How does a small helical protein hold on to a surface that is both greasy and charged? The site in question mixed exposed hydrophobic side chains with arginine, lysine and glutamate, so a binder had to cover the oily parts without stranding polar groups away from water. The target was a DNA-binding transcriptional regulator of the MurR/RpiR family, or possibly one domain of it.

Target sequence: MLPFSSPQTSPSIRDLKQLIAERRIDFPALPEKAMRLLLSQPEIIAFGTLQSVARSCGVSGTTIMRLASRSGYSSFKEMKGAFRQYLISVARMNQ

Starting binder, a 90-residue minibinder: MKKSKFSKSERKKERRRKKLYKLLRLLAAMGRGEGKEFKKFEEIYSSGPSPEEKEEELEEIVDFLKFAIELLKEILKQLYKIIEEIIKEA

Predicted starting complex, target first:
Amino acid sequence: MLPFSSPQTSPSIRDLKQLIAERRIDFPALPEKAMRLLLSQPEIIAFGTLQSVARSCGVSGTTIMRLASRSGYSSFKEMKGAFRQYLISVARMNQ
Amino acid sequence: MKKSKFSKSERKKERRRKKLYKLLRLLAAMGRGEGKEFKKFEEIYSSGPSPEEKEEELEEIVDFLKFAIELLKEILKQLYKIIEEIIKEA
């Protein structure tokens, strides 16, 4: 009937970190550099704009959009929202 | 003058300092990010009413405020726990 019509939830940053660690997702050099920075400092994107994030990461806005697409997000806004939830979870952790 | 190795109490205080620093860094990031959102809010108000543009921009501001409030609640919760630990140690 319908093969898989249920919507996929946005990938969580935690799941994305796991896929990267398991080498199940590859990034070209520039998107990889940007992702490393955003994972270490998620406030950059959580409080940023496409242009400010690109500037902070030292890449083009197109590279940030490619990063979002390769990570499974349909938009920069969706990726930003995922990082906002990640930042809340990091603040919540007992470490 | 002898330097003892790190005791359990000193390791606990070191972890507490690191946690406090992380929380203060997040507060500082909120202040820097807030400037961009406040500038956008000021532009909407100073331009006068433009119904369609203002509705979409206000949704973005509301989304930001929801995120900022939730993050602030977590930061304050963690700071309160740190304060309680300090008081119990006194």

None of these binders was made or tested, and every structure and binding effect here was computed. Each trial applied substitutions to the working design, the best binder so far, and was judged against it.

Trial 1 was Ala29Glu + Leu71Trp + Lys81Tyr. The binder's Ala29 had rested against the target's Glu43 and Phe47, Leu71 against the target's Phe47 and Leu87, and Lys81 against nothing consistently. Put simply, the trio was predicted to make the binder stick far less tightly. No reliable bound structure emerged. A new carboxylate beside the target's Glu43, or an oversized tryptophan, could have been responsible.

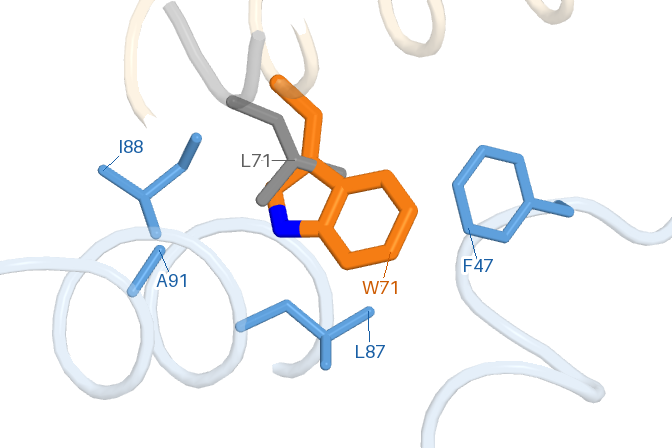
Leu71Trp beside the target's Phe47, Leu87, Ile88 and Ala91, with the old side chain gray, the new one orange and target residues blue. Here and below, any dashes link polar atoms that lie close in one sampled model; the text goes by what most predictions agree on, which may be fewer bonds.

Trial 2 tried Lys19Met + Arg25Glu + Leu71Phe. Lys19 had grazed the target's Asn94 and Gln95, Arg25 had hydrogen-bonded to its Gln41 and paired with its Glu43, and Leu71 had met its Phe47 and Leu87. Per the model, affinity probably stayed about the same, and the set was dropped. Met19 reached the target's Met93, Glu25 let go, and Phe71 kept leucine's partners. Position 71 apparently had room for a modest ring, though gains and losses may have cancelled.

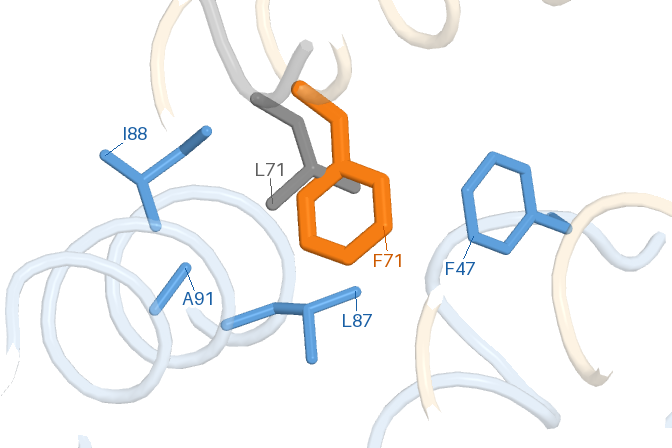
Leu71Phe with the target's Phe47, Leu87, Ile88 and Ala91.

Trial 3 combined Leu26Phe + Glu37Phe + Phe64Pro. Leu26 had touched the target's Leu87, Glu37 had skimmed its Lys80 and Arg84, and Phe64 had leaned on its Phe47. The variant showed essentially unchanged predicted binding and was not kept. The binder shifted: Phe26 spread across the target's Leu87, Val90 and Ala91, while Phe37 and Pro64 offered little. The binder's Asp63 gained salt bridges to Lys80 and Arg84, but its Glu70 lost one to Arg92, suggesting an even trade.

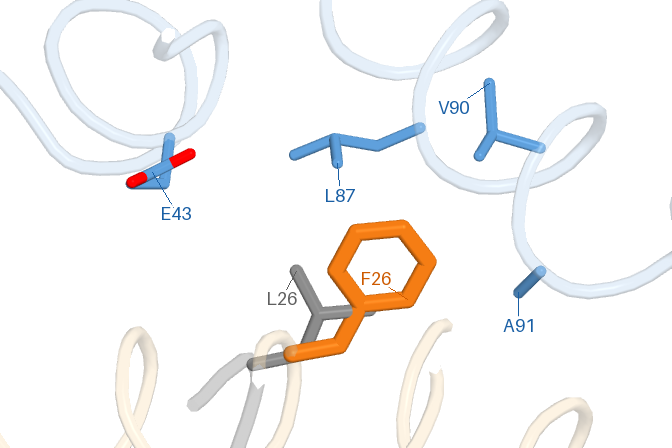
Leu26Phe with the target's Glu43, Leu87, Val90 and Ala91.

Trial 4 was Lys19His alone, replacing the lysine that brushed the target's Asn94 and Gln95. The binder was predicted to stick more tightly, and this became the working design. His19 hydrogen-bonded to the backbone of the target's Ala91 and Met93 and lay against Met93 and Asn94. The binder's Lys22 settled onto Val90, and its Leu23 and Leu26 onto Ala91, although the Arg25 hydrogen bond and Glu70 salt bridge disappeared. Histidine probably suited this spot because its ring could both pack and hydrogen-bond, whereas methionine had offered only packing.

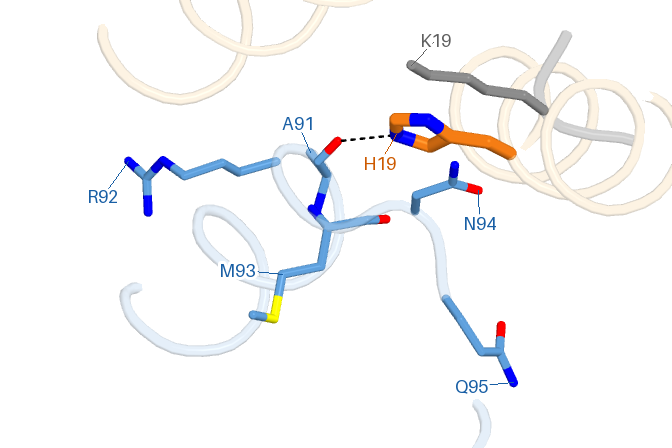
Lys19His with the target's Ala91, Met93 and Asn94.

Trial 5, Gln78Lys, changed a glutamine that lay along the target's Arg92. Per the model, affinity probably fell sharply, so glutamine stayed. Lys78 hydrogen-bonded to the backbone of the target's Met93 and the Glu70 salt bridge returned, but the binder's His19 lost its hold on Ala91 and its packing with Met93, and Leu23 left Ala91. The lysine seemed to disrupt a more valuable arrangement, and its positive charge may have been unwelcome near Arg92.

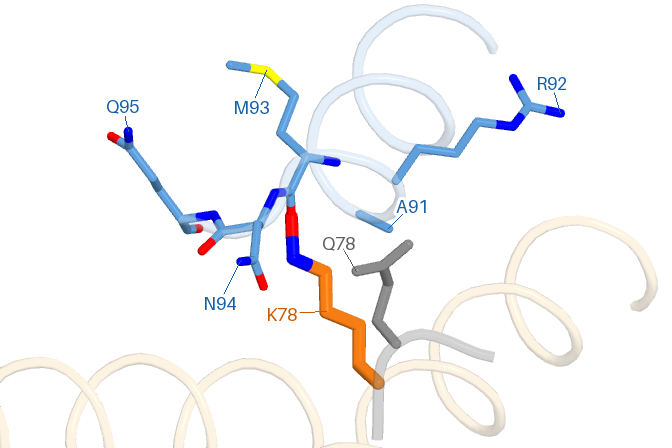
Gln78Lys with the target's Ala91, Arg92 and Met93.

Trial 6 made Arg25Phe + Phe67Leu + Glu70Arg. Arg25 had paired with the target's Glu43, Phe67 had nestled among its Ala46, Phe47, Arg84, Leu87 and Ile88, and Glu70 had grazed its Ile88. The variant showed much poorer predicted binding and was discarded. The model could not place it with confidence. Shrinking the central Phe67 was a plausible cause, as was adding arginine near an arginine-rich helix, but neither was isolated.

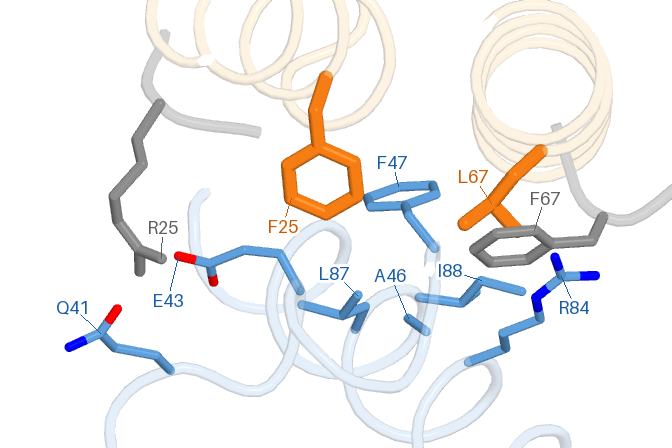
Phe67Leu and Arg25Phe with the target's Glu43, Ala46, Phe47, Arg84, Leu87 and Ile88.

Trial 7 paired Arg16Lys + Glu74Trp. Arg16 had no lasting partner, while Glu74 had lain against the target's Ile88, Ala91 and Arg92 and formed a salt bridge with that arginine. Put simply, the pair was expected to weaken the grip greatly, and it was rejected. No dependable complex was found. Suspicion fell mainly on tryptophan, which exchanged a complementary charge for bulk.

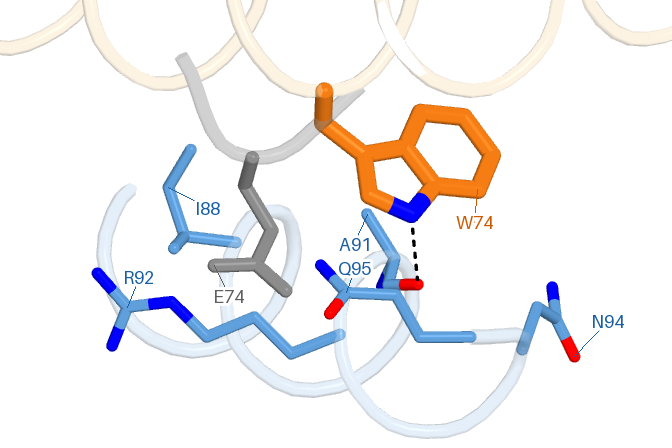
Glu74Trp with the target's Ile88, Ala91 and Arg92.

Trial 8 introduced Glu14Val + Lys40Arg + Phe64Asn. Of the old residues, only Phe64 had steadily touched the target, at Phe47. Per the model, affinity probably rose, and all three entered the working design. Asn64 stayed against the target's Phe47 while hydrogen-bonding to its backbone and to Lys80 and Arg84. Val14 made no lasting contact, and Arg40 only skimmed the target's Thr49. The binder also gained salt bridges from Arg32 to Glu43 and Asp63 to Arg84, and its Ala68 met Phe47, while Arg25 and Leu26 gave up some contacts. The amide was the likeliest contributor, satisfying polar groups that neither phenylalanine nor proline could, though it was never tried alone.

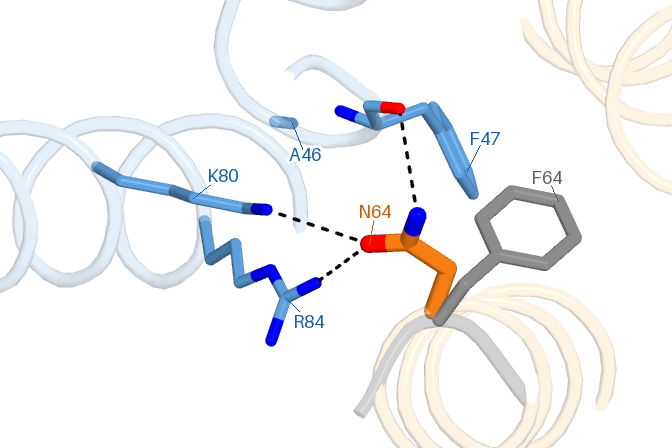
Phe64Asn with the target's Ala46, Phe47, Lys80 and Arg84, the old binder laid onto the new pose.

Trial 9, Ser46Ala, altered a binder serine with no regular target contact. The variant showed about the same predicted binding and was set aside. Alanine made no contact either, presumably being too distant to matter.

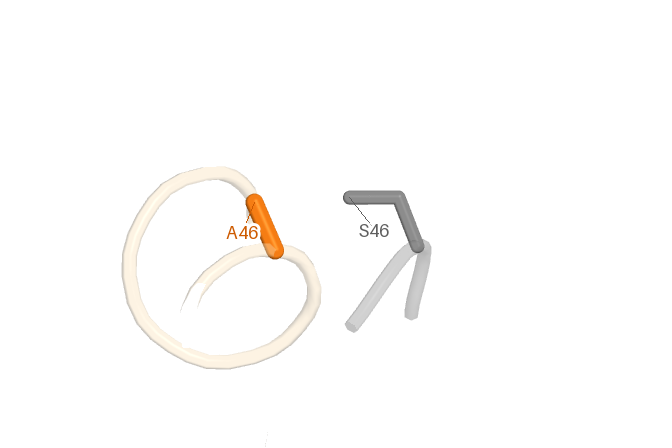
Ser46Ala, the old binder laid onto the new pose, with no target residue near enough to draw.

Trial 10 was Lys22Ile + Glu37Gln + Phe41Ala. Lys22 had lightly touched the target's Val90 and Met93, Glu37 had brushed its Phe47, and Phe41 had no steady partner. The set was predicted to make the binder hold more tightly and was carried forward. Ile22 fitted against Val90 and Met93, Gln37 hydrogen-bonded to the backbone of Phe47, and Ala41 stayed out of contact. A branched hydrocarbon plausibly suited that oily patch, and glutamine could donate a hydrogen bond where glutamate could not, but their shares remained unknown.

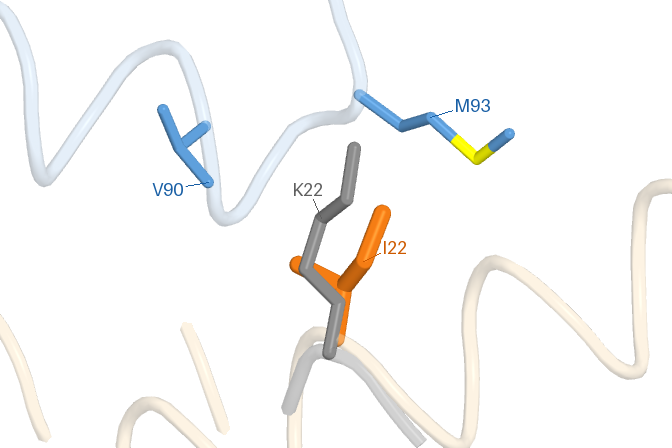
Lys22Ile with the target's Val90 and Met93.

Trial 11 revisited Ser46Ala in the updated binder, where the serine still lacked a target partner. Per the model, it probably did not alter affinity, and serine stayed. The alanine again lay outside the interface.

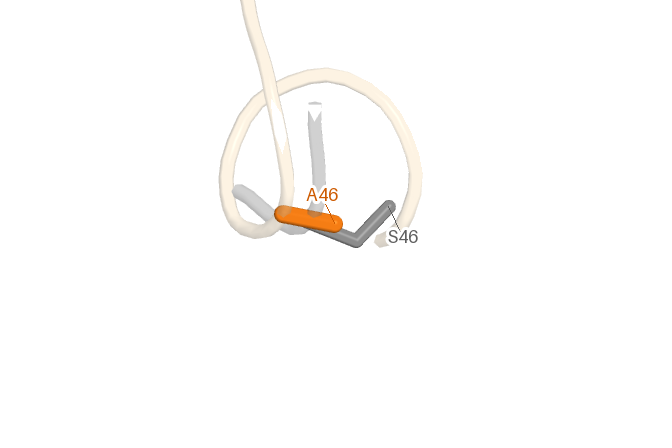
Ser46Ala, with the old binder overlaid on the new pose and no target residue close enough to show.

Trial 12 tried Glu70Asp + Glu74Asp + Ile75Leu. Both glutamates had rested on the target's Ile88, Glu74 had also lain along and paired with its Arg92, and Ile75 had grazed its Ala91. The variant showed poorer predicted binding and was dropped. Asp70 lost contact, Asp74 kept only the salt bridge, and Leu75 still grazed Ala91. Packing by the binder's Leu26, Phe67 and Leu71 thinned too. Glutamate's extra methylene seemed to matter alongside its charge.

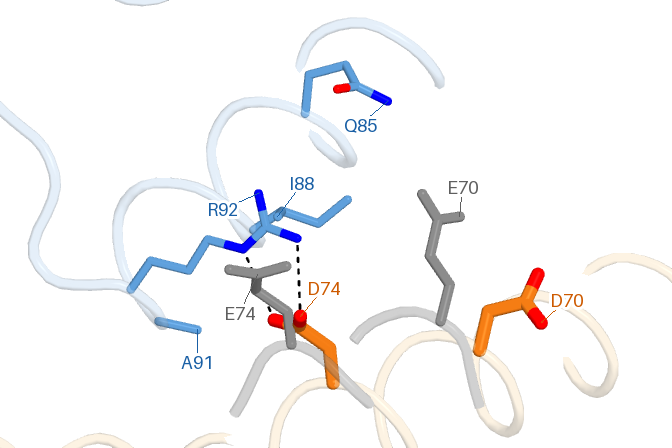
Glu74Asp and Glu70Asp with the target's Gln85, Ile88, Ala91 and Arg92.

Trial 13 combined Arg15Asn + Asp63Asn + Glu74Asp. Arg15 had brushed the target's Met93, Asp63 had paired with its Arg84, and Glu74 had engaged its Ile88 and Arg92. Put simply, the model expected a looser hold, so none was kept. Asn15 still brushed Met93, Asn63 reduced a salt bridge to a hydrogen bond, and Asp74 again kept the charge pair without the packing. Either of the latter changes could have explained the decline.

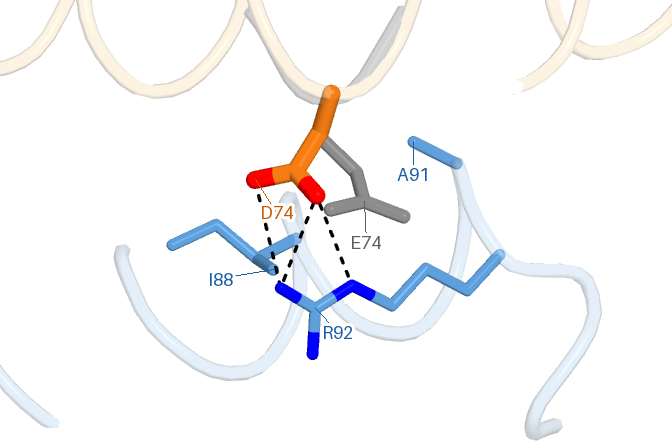
Glu74Asp with the target's Ile88, Ala91 and Arg92.

Trial 14 made Gln37Met + Glu60Lys + Glu74Trp. Gln37 had bonded to the backbone of the target's Phe47, Glu60 had skimmed its Thr49, and Glu74 had held its Ile88 and Arg92. Per the model, affinity probably dropped steeply, and the working design stood. No trustworthy binding arrangement appeared. Tryptophan at 74 had now accompanied such a result twice, although methionine also removed the hydrogen-bonding amide at 37.

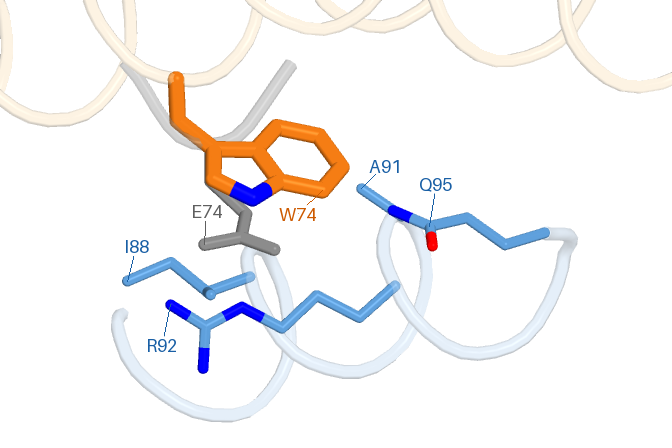
Glu74Trp with the target's Ile88, Ala91, Arg92 and Gln95.

Trial 15 paired Leu26Phe + Glu74Ser. Leu26 had covered the target's Val90 and Ala91, and Glu74 its Ile88 and Arg92. The variant showed weaker predicted binding and was not adopted. Phe26 additionally reached the target's Glu43 and Leu87, but Ser74 made only glancing contacts. The binder's Arg25 replaced Arg32 as the partner of Glu43, and its Gln37 and Asn64 lost their bonds to the Phe47 backbone. Since Phe26 had been tolerated earlier, serine was the stronger suspect, though the ring may have nudged the binder out of place.

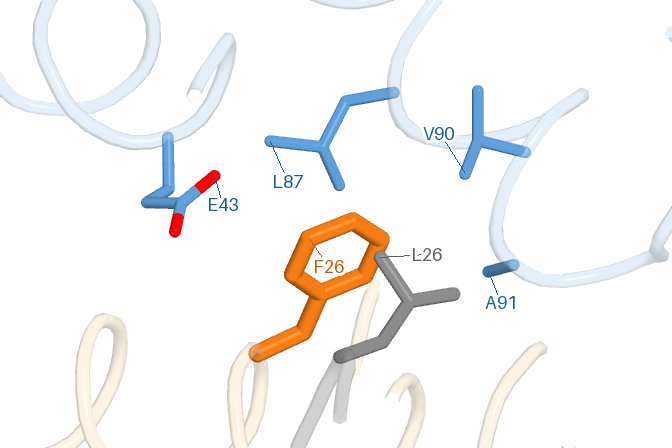
Leu26Phe amid the target's Glu43, Leu87, Val90 and Ala91.

Trial 16 was Arg15Thr + Leu76Ile. Arg15 had just reached the target's Met93, and Leu76 had no consistent partner. The binder was predicted to stick much as before, and the pair was left behind. Thr15 touched Met93 just as faintly and Ile76 stayed clear, suggesting that both positions were peripheral.

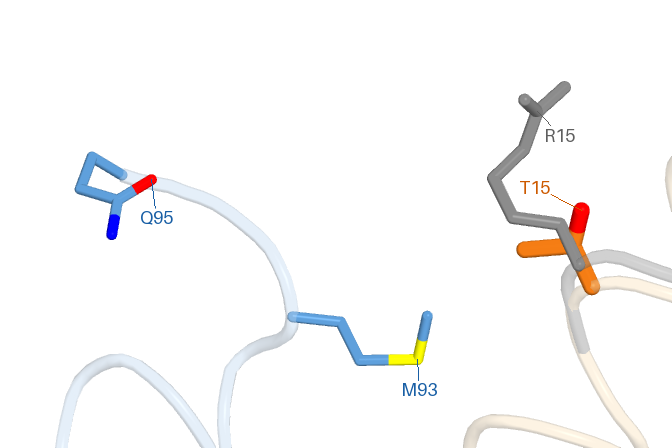
Arg15Thr with the target's Met93 and Gln95.

Trial 17, Lys18Thr, replaced another residue that brushed the target's Met93. Per the model, affinity was probably unchanged, and lysine was retained. Threonine lost the contact, which had apparently been worth little.

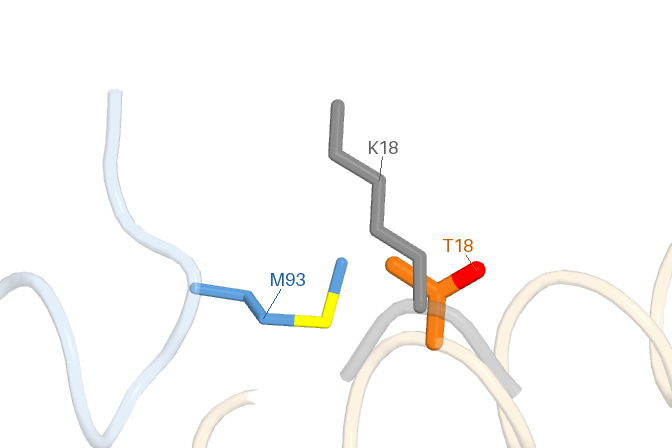
Lys18Thr with the target's Met93.

Trial 18 tried Met30Leu + Gly33Ala. Met30 had rested on the target's Phe47, which Gly33 only grazed. The variant showed better predicted binding and became the working design. Leu30 and Ala33 both pressed against that ring, though the binder's Phe67 lost touch with the target's Ala46. Alanine's methyl may have filled a gap and steadied the helix, and leucine is less flexible than methionine, but the two effects were not separated.

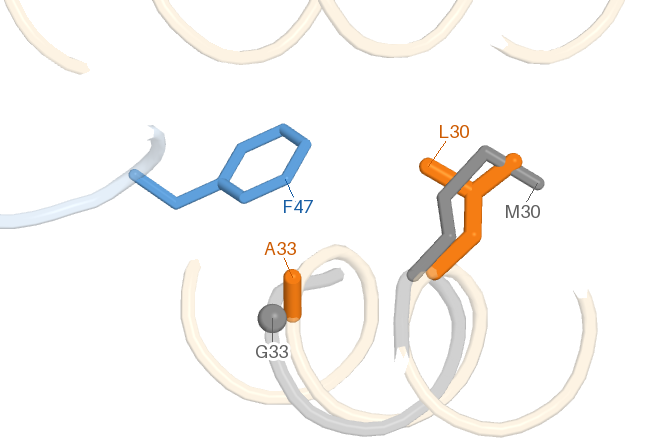
Met30Leu and Gly33Ala with the target's Phe47.

That binder was the best overall, with a confidently modelled interface and far better predicted binding than the start. It carried Glu14Val + Lys19His + Lys22Ile + Met30Leu + Gly33Ala + Glu37Gln + Lys40Arg + Phe41Ala + Phe64Asn.

Final sequence: MKKSKFSKSERKKVRRRKHLYILLRLLAALGRAEGKQFKRAEEIYSSGPSPEEKEEELEEIVDNLKFAIELLKEILKQLYKIIEEIIKEA

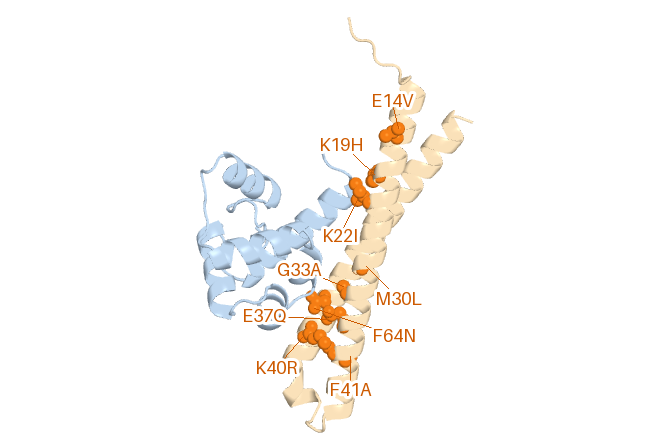
The whole final complex, with the target pale blue, the binder pale orange and side chains that differ from the start as orange spheres.

The predictions favored surrounding the target's Phe47 with hydrophobic side chains, the binder's Leu30, Ala33, Phe67 and Ala68, while amides at 37 and 64 bonded to its backbone. Along the target's stretch from Leu87 to Met93, they favored hydrocarbon at binder positions 22, 23, 26 and 71, with His19 bonding to the Ala91 backbone. The target's Arg84 was best met by Asp63 and Asn64, and its Arg92 by neutral Gln78 and by Glu74, which was long enough to cover Ile88 as well.

The clearest thing to avoid was lysine at binder position 78. Every set that replaced Glu74 also lowered predicted binding, as did those that shrank Phe67, neutralized Asp63, or put glutamate at 29 and tryptophan at 71, though these changes always came with others. Binder positions 15, 18, 46 and 76 appeared to offer little either way.